# Side-chain swaps in a minibinder against a Planctomycetota DUF2203 domain-containing protein

Target sequence: MDSPGTIRTPRPPRAAPRRRHFTLEHANRTLPLVRRIVADIVRQHKLVSSLEDKCHIRRPDVPREKQEELTRQYGIELERLRDLAEELSAVGCEIKDWRIGLIDFRSLHQGREIELCWRLGEDRIAFWHEINAGFSGRQPIDEGFFEPRPAEAVAG

Starting binder: NEKVIEEMKALIQFFENFMSKVERQLLKAALENGGSEEDAEKQYKKVYKEPLKELEKELKKVKKKQ

The predicted pose of the binder on its target:
Amino acid sequence: MDSPGTIRTPRPPRAAPRRRHFTLEHANRTLPLVRRIVADIVRQHKLVSSLEDKCHIRRPDVPREKQEELTRQYGIELERLRDLAEELSAVGCEIKDWRIGLIDFRSLHQGREIELCWRLGEDRIAFWHEINAGFSGRQPIDEGFFEPRPAEAVAG
Amino acid sequence: NEKVIEEMKALIQFFENFMSKVERQLLKAALENGGSEEDAEKQYKKVYKEPLKELEKELKKVKKKQ
């Protein structure tokens, strides 16, 4: 085997994931808290993004003192966003899109890892996707999701 | 006066951020300790949201005193 890895990046380390696994019921129980945190994250992220744009573009019509004040404010608001992200991480879920509030809950489903997928504005966790599929691969949690697979001990 | 209005707006923003943090803490406690989420929301509204409404009302009074 002499053609290793020329196109493929090295596989990630086998470090144990730090994420807890949620049942659907448990993930839904966290939603009152998660919804509030994520709403605050989305609002704060919009503020931080706006300040970042103002801080990175030198405007000759803006006095230097005002530019320094904007930089100071940006640092403060970024710290607040970091604190909110820590609150979400403490619940055990992961933010995937800061603009729309897209959240994944790692779950075990029939022996396989999946992501339970939730977006700010959705009433309950109603979607899932494969680990690497992201939002575009989300599928509804419907009756087929809960059905155990037919006995597969004998193919044929 | 413009300076007073700016100071009141900053105070309102401070209270909004503070009260949002309190709400998150109350919801976290309800999740972790089995407390009622309904009771946490009632306490949040009574203790924090009503004083914020009074502050906004005072800001409107300052704007009208020209």

All structures and changes in binding described here were predicted by computation, and none was confirmed by measurement.

## E6T, E23F and Q43A

Predicted affinity after E6T, E23F and Q43A was essentially unchanged, so the starting design remained the incumbent. Binder positions 6 and 43 made no steady target contact. F23, on helix 1, still packed against target R36 but could not keep glutamate's salt bridge. Binder E37 formed one with R36 instead, perhaps compensating, although some packing by binder R24, L27 and L31 was lost.

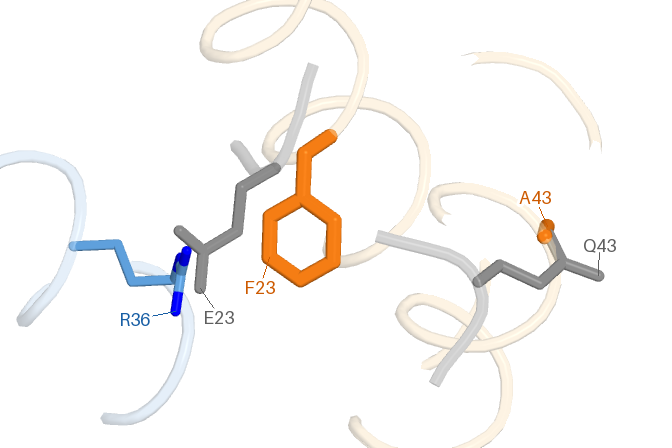
E23F and Q43A with target R36, with old side chains in gray, new ones in orange and target residues in blue. These views use one predicted model apiece and draw its polar contacts as dashes; the text goes by what most predictions agree on, which may be fewer bonds.

## R24V, L27W and L31K

Introducing R24V, L27W and L31K sharply lowered predicted affinity, leaving no reliable pose. In the incumbent, R24 lay against target R36, I37, L84 and E87 and formed salt bridges with D40 and E87. Valine offered neither that reach nor that charge. The other swaps put bulk where L27 met target P32, L33 and R36, and charge where L31 met target T30. Any could have contributed.

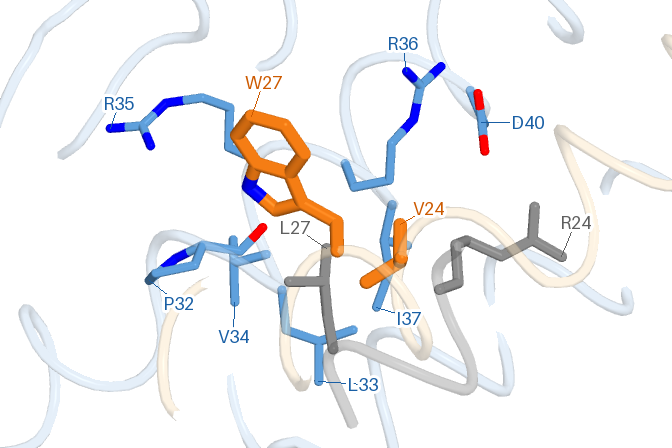
R24V and L27W, overlaid on the earlier pose, near target P32, L33, R36 and D40.

## E23D, K28D and L31V

Checked in silico, E23D, K28D and L31V looked like a major downgrade, with no dependable placement on the target. All shortened contacting side chains on helix 1. K28 had rested on target L33, and aspartate plausibly suited that hydrophobic neighbor less well than lysine's long hydrocarbon stem.

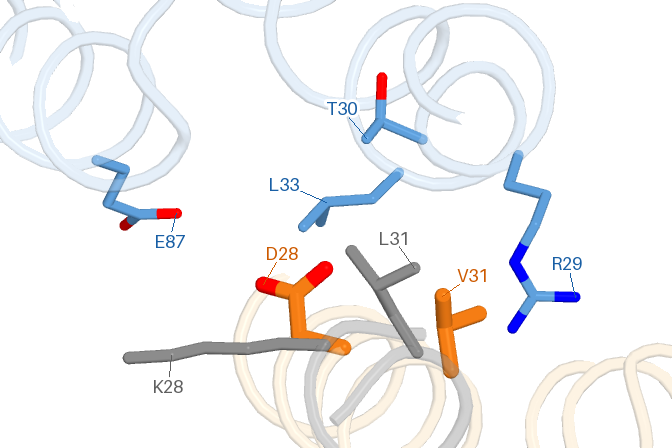
L31V and K28D, overlaid on the earlier pose, near target R29, T30, L33 and E87.

## S20A, R24V, L31P and E37Y

When S20A, R24V, L31P and E37Y were modeled, the complex was strongly destabilized and its geometry became uncertain. S20 had only grazed target R36 and D40, while E37 had packed on target P32 from helix 2. Likelier culprits were the loss of R24's salt bridges and the proline, which lacks the backbone hydrogen-bond donor that a helix uses.

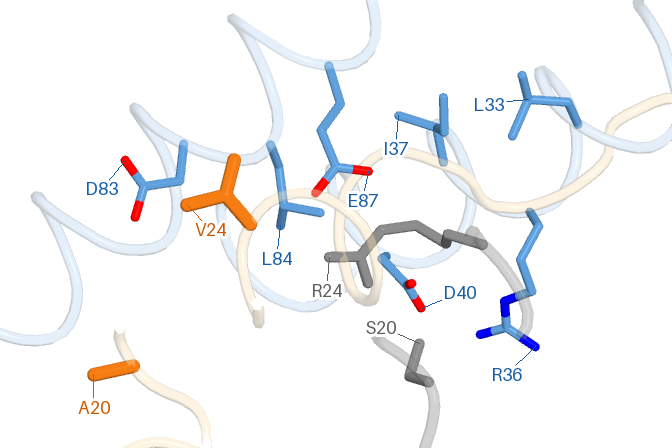
R24V and S20A, overlaid on the earlier pose, near target R36, D40, L84 and E87.

## E23K, R24W, L31A and E37L

Computed affinity after E23K, R24W, L31A and E37L was greatly reduced, and no credible pose emerged. The mutant may have lost charge complementarity: lysine replaced the acidic partner of target R36, and tryptophan could not form salt bridges with target D40 and E87. The other swaps altered side chains that had rested on target T30 and P32.

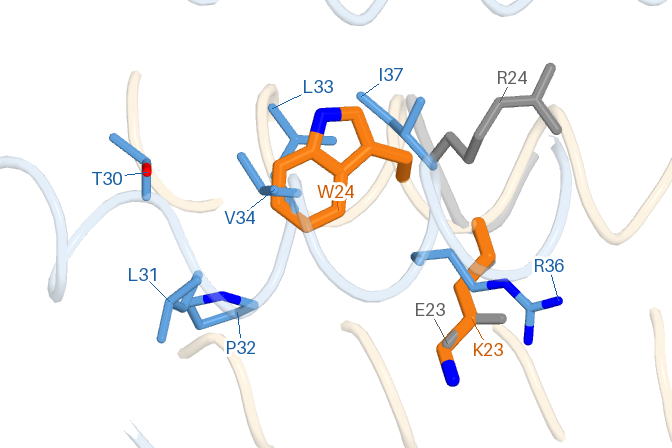
R24W and E23K, overlaid on the earlier pose, near target P32, L33, R36 and I37.

## S20D, R24L, L27T and E37R

Introducing S20D, R24L, L27T and E37R cut predicted affinity severely, with no trustworthy pose to inspect. In the incumbent's geometry, D20 would have approached the like charge of target D40, and R37 that of target R36. L24 lacked arginine's charge, and T27 offered target P32 and L33 less hydrophobic surface.

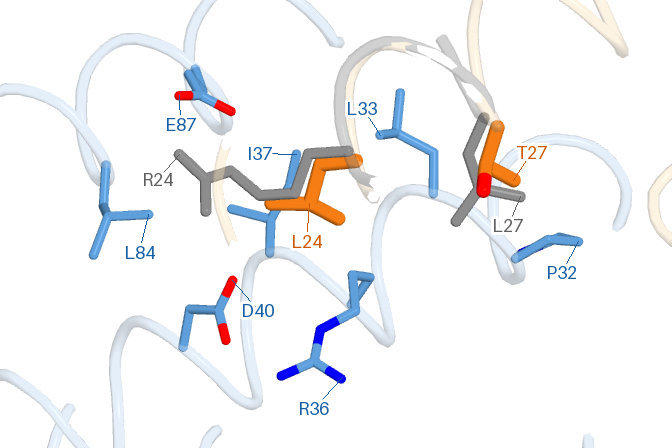
R24L and L27T, overlaid on the earlier pose, near target P32, L33, D40 and E87.

## E2F, L11A, E37T and K60R

In silico, E2F, L11A, E37T and K60R looked like an upgrade, and this mutant became the incumbent. T37 packed on target P32 as glutamate had, while the other swapped positions made no steady target contact. Binder L31 gained packing against target L33. That added hydrophobic contact may have helped, but no single swap could be credited.

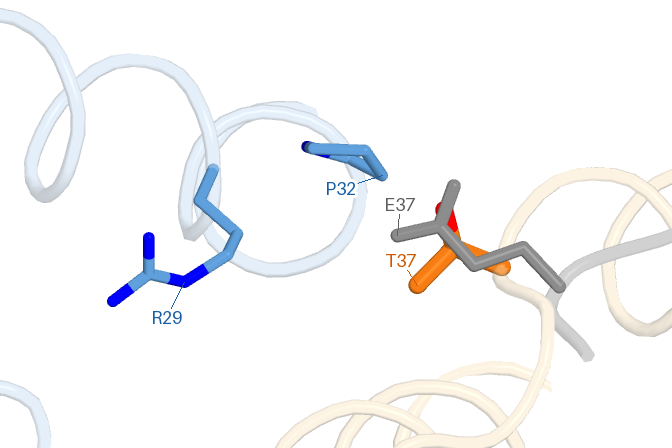
E37T beside target R29 and P32.

## K21R, K61A and Q66L

When K21R, K61A and Q66L were modeled, the complex was strongly stabilized, and all three were carried into the new incumbent. The positions lay in helix 1, helix 3 and the binder's tail, respectively. None held a steady target contact before or after, so contacts did not explain the gain. An effect on the binder's own fold was one possibility.

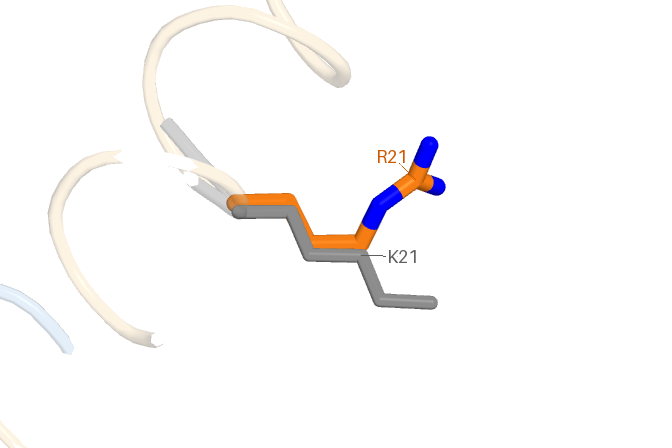
K21R, with no target residue close enough to be drawn.

## F2Y, E6S, S20P and L31M

Predicted affinity after F2Y, E6S, S20P and L31M was much reduced. In the current incumbent, F2 packed on target K66, E6 brushed it, and S20 donated or accepted a hydrogen bond at target D40. The mutant lost these interactions, along with R24's packing on target R36, although M31 still met target T30 and L33. Proline removed the serine hydroxyl and may also have distorted helix 1 a turn before R24.

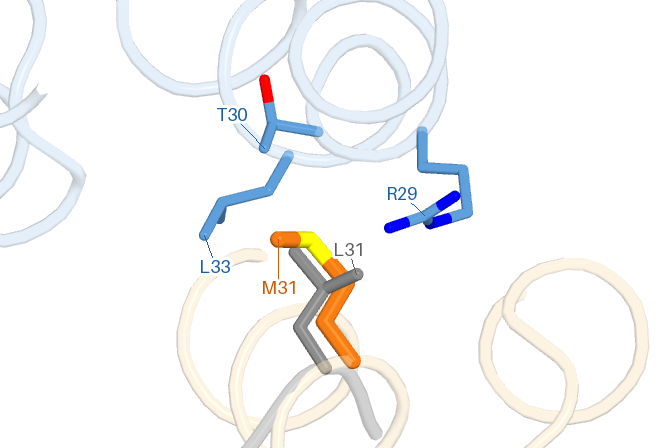
L31M beside target R29, T30 and L33.

## M8A, E23D, L27V and L31I

Introducing M8A, E23D, L27V and L31I lowered predicted affinity steeply, despite preserving the local contacts. D23 kept the salt bridge with target R36, V27 met target P32, L33 and now R36, and I31 stayed on target T30 and L33. Position 8 remained outside the interface. However, binder R24 lost its packing on target L84 and E87, suggesting that the shorter side chains had changed how the helix sat.

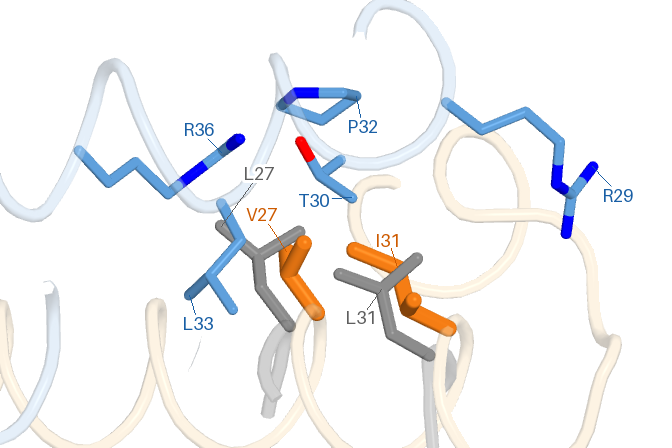
L27V and L31I beside target T30, P32, L33 and R36.

## E6Y, N17W, K28R and T37S

The computed verdict on E6Y, N17W, K28R and T37S was a large downgrade. W17 packed on target R80, which asparagine had only skimmed, and R28 kept target L33 while adding a hydrogen bond to the backbone of target E87. Y6 grazed target E69 instead of K66, and S37 stayed on target P32. Meanwhile, binder S20 lost its hydrogen bond to target D40, and L31 its packing on target L33. The new contacts apparently did not repay those losses.

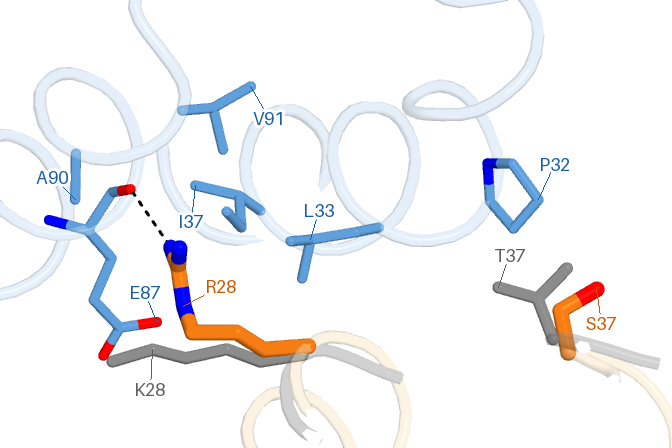
K28R and T37S near target P32, L33 and E87.

## Q13E, N17D, E23Y and R24E

Modeling Q13E, N17D, E23Y and R24E gave a greatly destabilized complex with no convincing pose. Q13 and N17 had made only glancing contacts, but Y23 gave up the salt bridge with target R36. Above all, E24 reversed the charge facing target D40 and E87, probably turning attraction into repulsion.

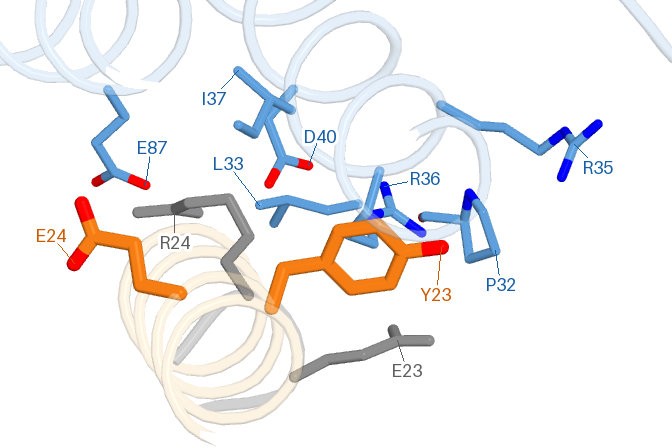
R24E and E23Y, overlaid on the earlier pose, near target R36, D40 and E87.

## L31I, L52Y and E54V

Predicted affinity after L31I, L52Y and E54V was reduced. Like leucine, I31 packed on target T30 and L33, while binder positions 52, in a loop, and 54, in helix 3, stayed clear of the target. Contacts therefore gave no explanation. Isoleucine and valine branch close to the backbone and may have suited their helices less well.

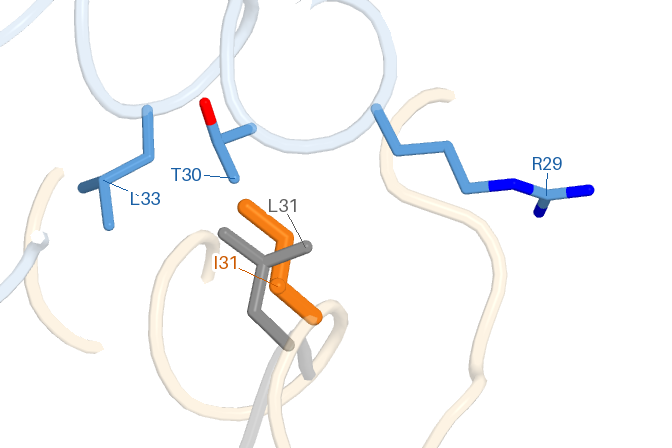
L31I beside target R29, T30 and L33.

## N17Y, R24K and L27W

Introducing N17Y, R24K and L27W markedly lowered computed affinity and left the pose unresolved. Lysine preserved the positive charge but lacked arginine's broad guanidinium group, which may have been needed to engage both target D40 and E87. The aromatic swaps also added bulk near target R80, P32 and L33, so lysine alone could not be blamed.

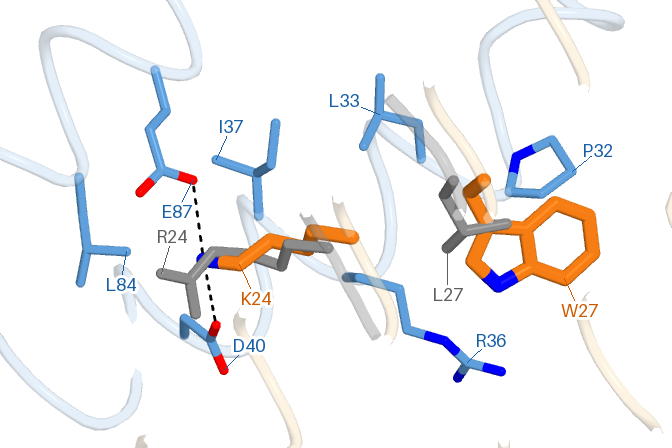
R24K and L27W near target P32, L33, D40 and E87.

## F2Y, R24K, L27Y and L31Q

Checked in silico, F2Y, R24K, L27Y and L31Q looked like a severe downgrade, without a reliable pose. Lysine again replaced the central arginine, and the other swaps added polar groups to positions that had packed on target K66, P32, L33 and T30. Burying such groups without hydrogen-bond partners could have been costly.

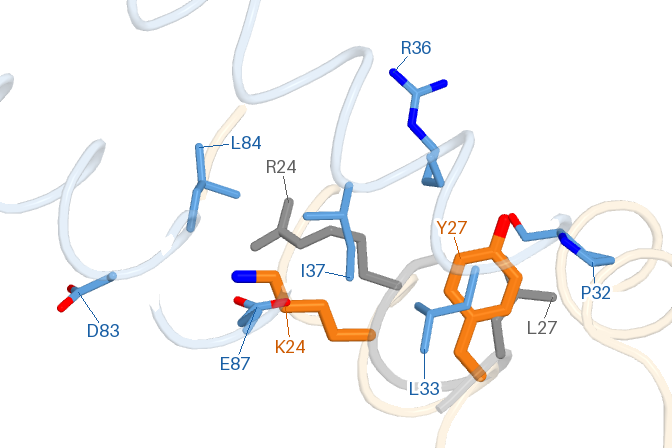
R24K and L27Y, overlaid on the earlier pose, near target P32, L33, L84 and E87.

## F2E, R21K, E23D and L27V

When F2E, R21K, E23D and L27V were modeled, the complex was heavily destabilized. E2 lost phenylalanine's contact with target K66, and position 21 still made no steady contact. D23 and V27 behaved as in the earlier mutant containing both, and binder R24 again lost its packing on target L84 and E87. The recurrence implicated that pair without separating its members.

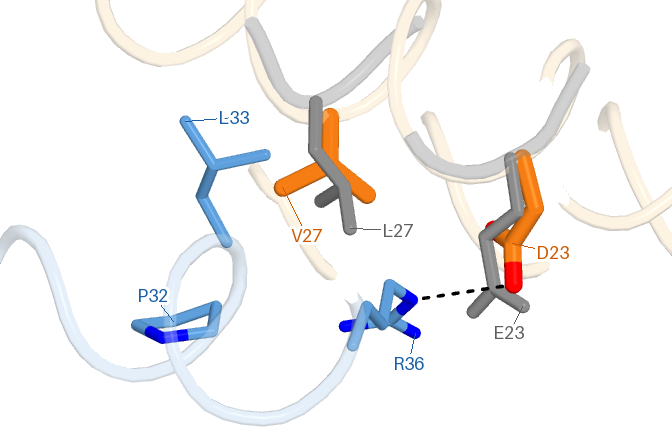
L27V and E23D beside target P32, L33 and R36.

## What the predictions favor

The best design carried E2F, L11A, K21R, E37T, K60R, K61A and Q66L. It had a confidently modeled interface and was predicted to bind far better than the starting binder.

Final binder: NFKVIEEMKAAIQFFENFMSRVERQLLKAALENGGSTEDAEKQYKKVYKEPLKELEKELRAVKKKL

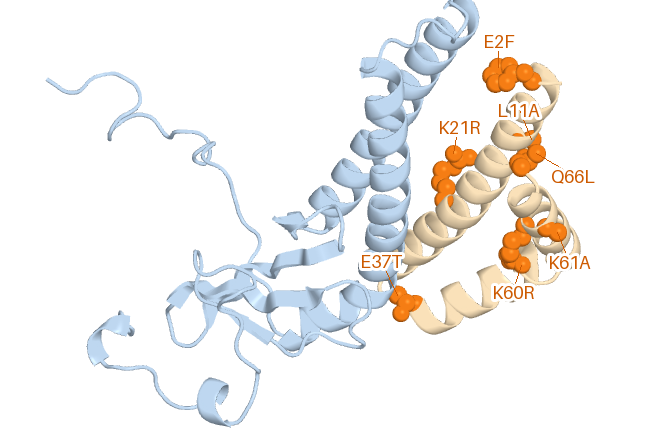
The final complex, with the target in pale blue, the binder in pale orange and side chains differing from the start as orange spheres.

The predictions favor keeping the contact face of helix 1 intact. At its center, binder R24 supplies a long stem for packing and a positive tip for target D40 and E87. Every mutant replacing it lost a reliable pose, though each carried other swaps too.

Around it, the favored arrangement has a small hydroxyl side chain at position 20 for target D40 and glutamate at 23 for target R36, although that salt bridge appeared replaceable. Leucines at 27 and 31, with the stem of K28, cover the target's T30, P32 and L33 patch. At the edges, F2 rests on target K66 and T37 on target P32.

The predictions discourage proline in helix 1, negative charge facing target D40 and E87, and shorter, bulkier or polar replacements for the two leucines. These preferences are inferred from combined swaps. Both predicted gains left the contact residues of helix 1 in place and came from mutants changed at the rim or away from the interface.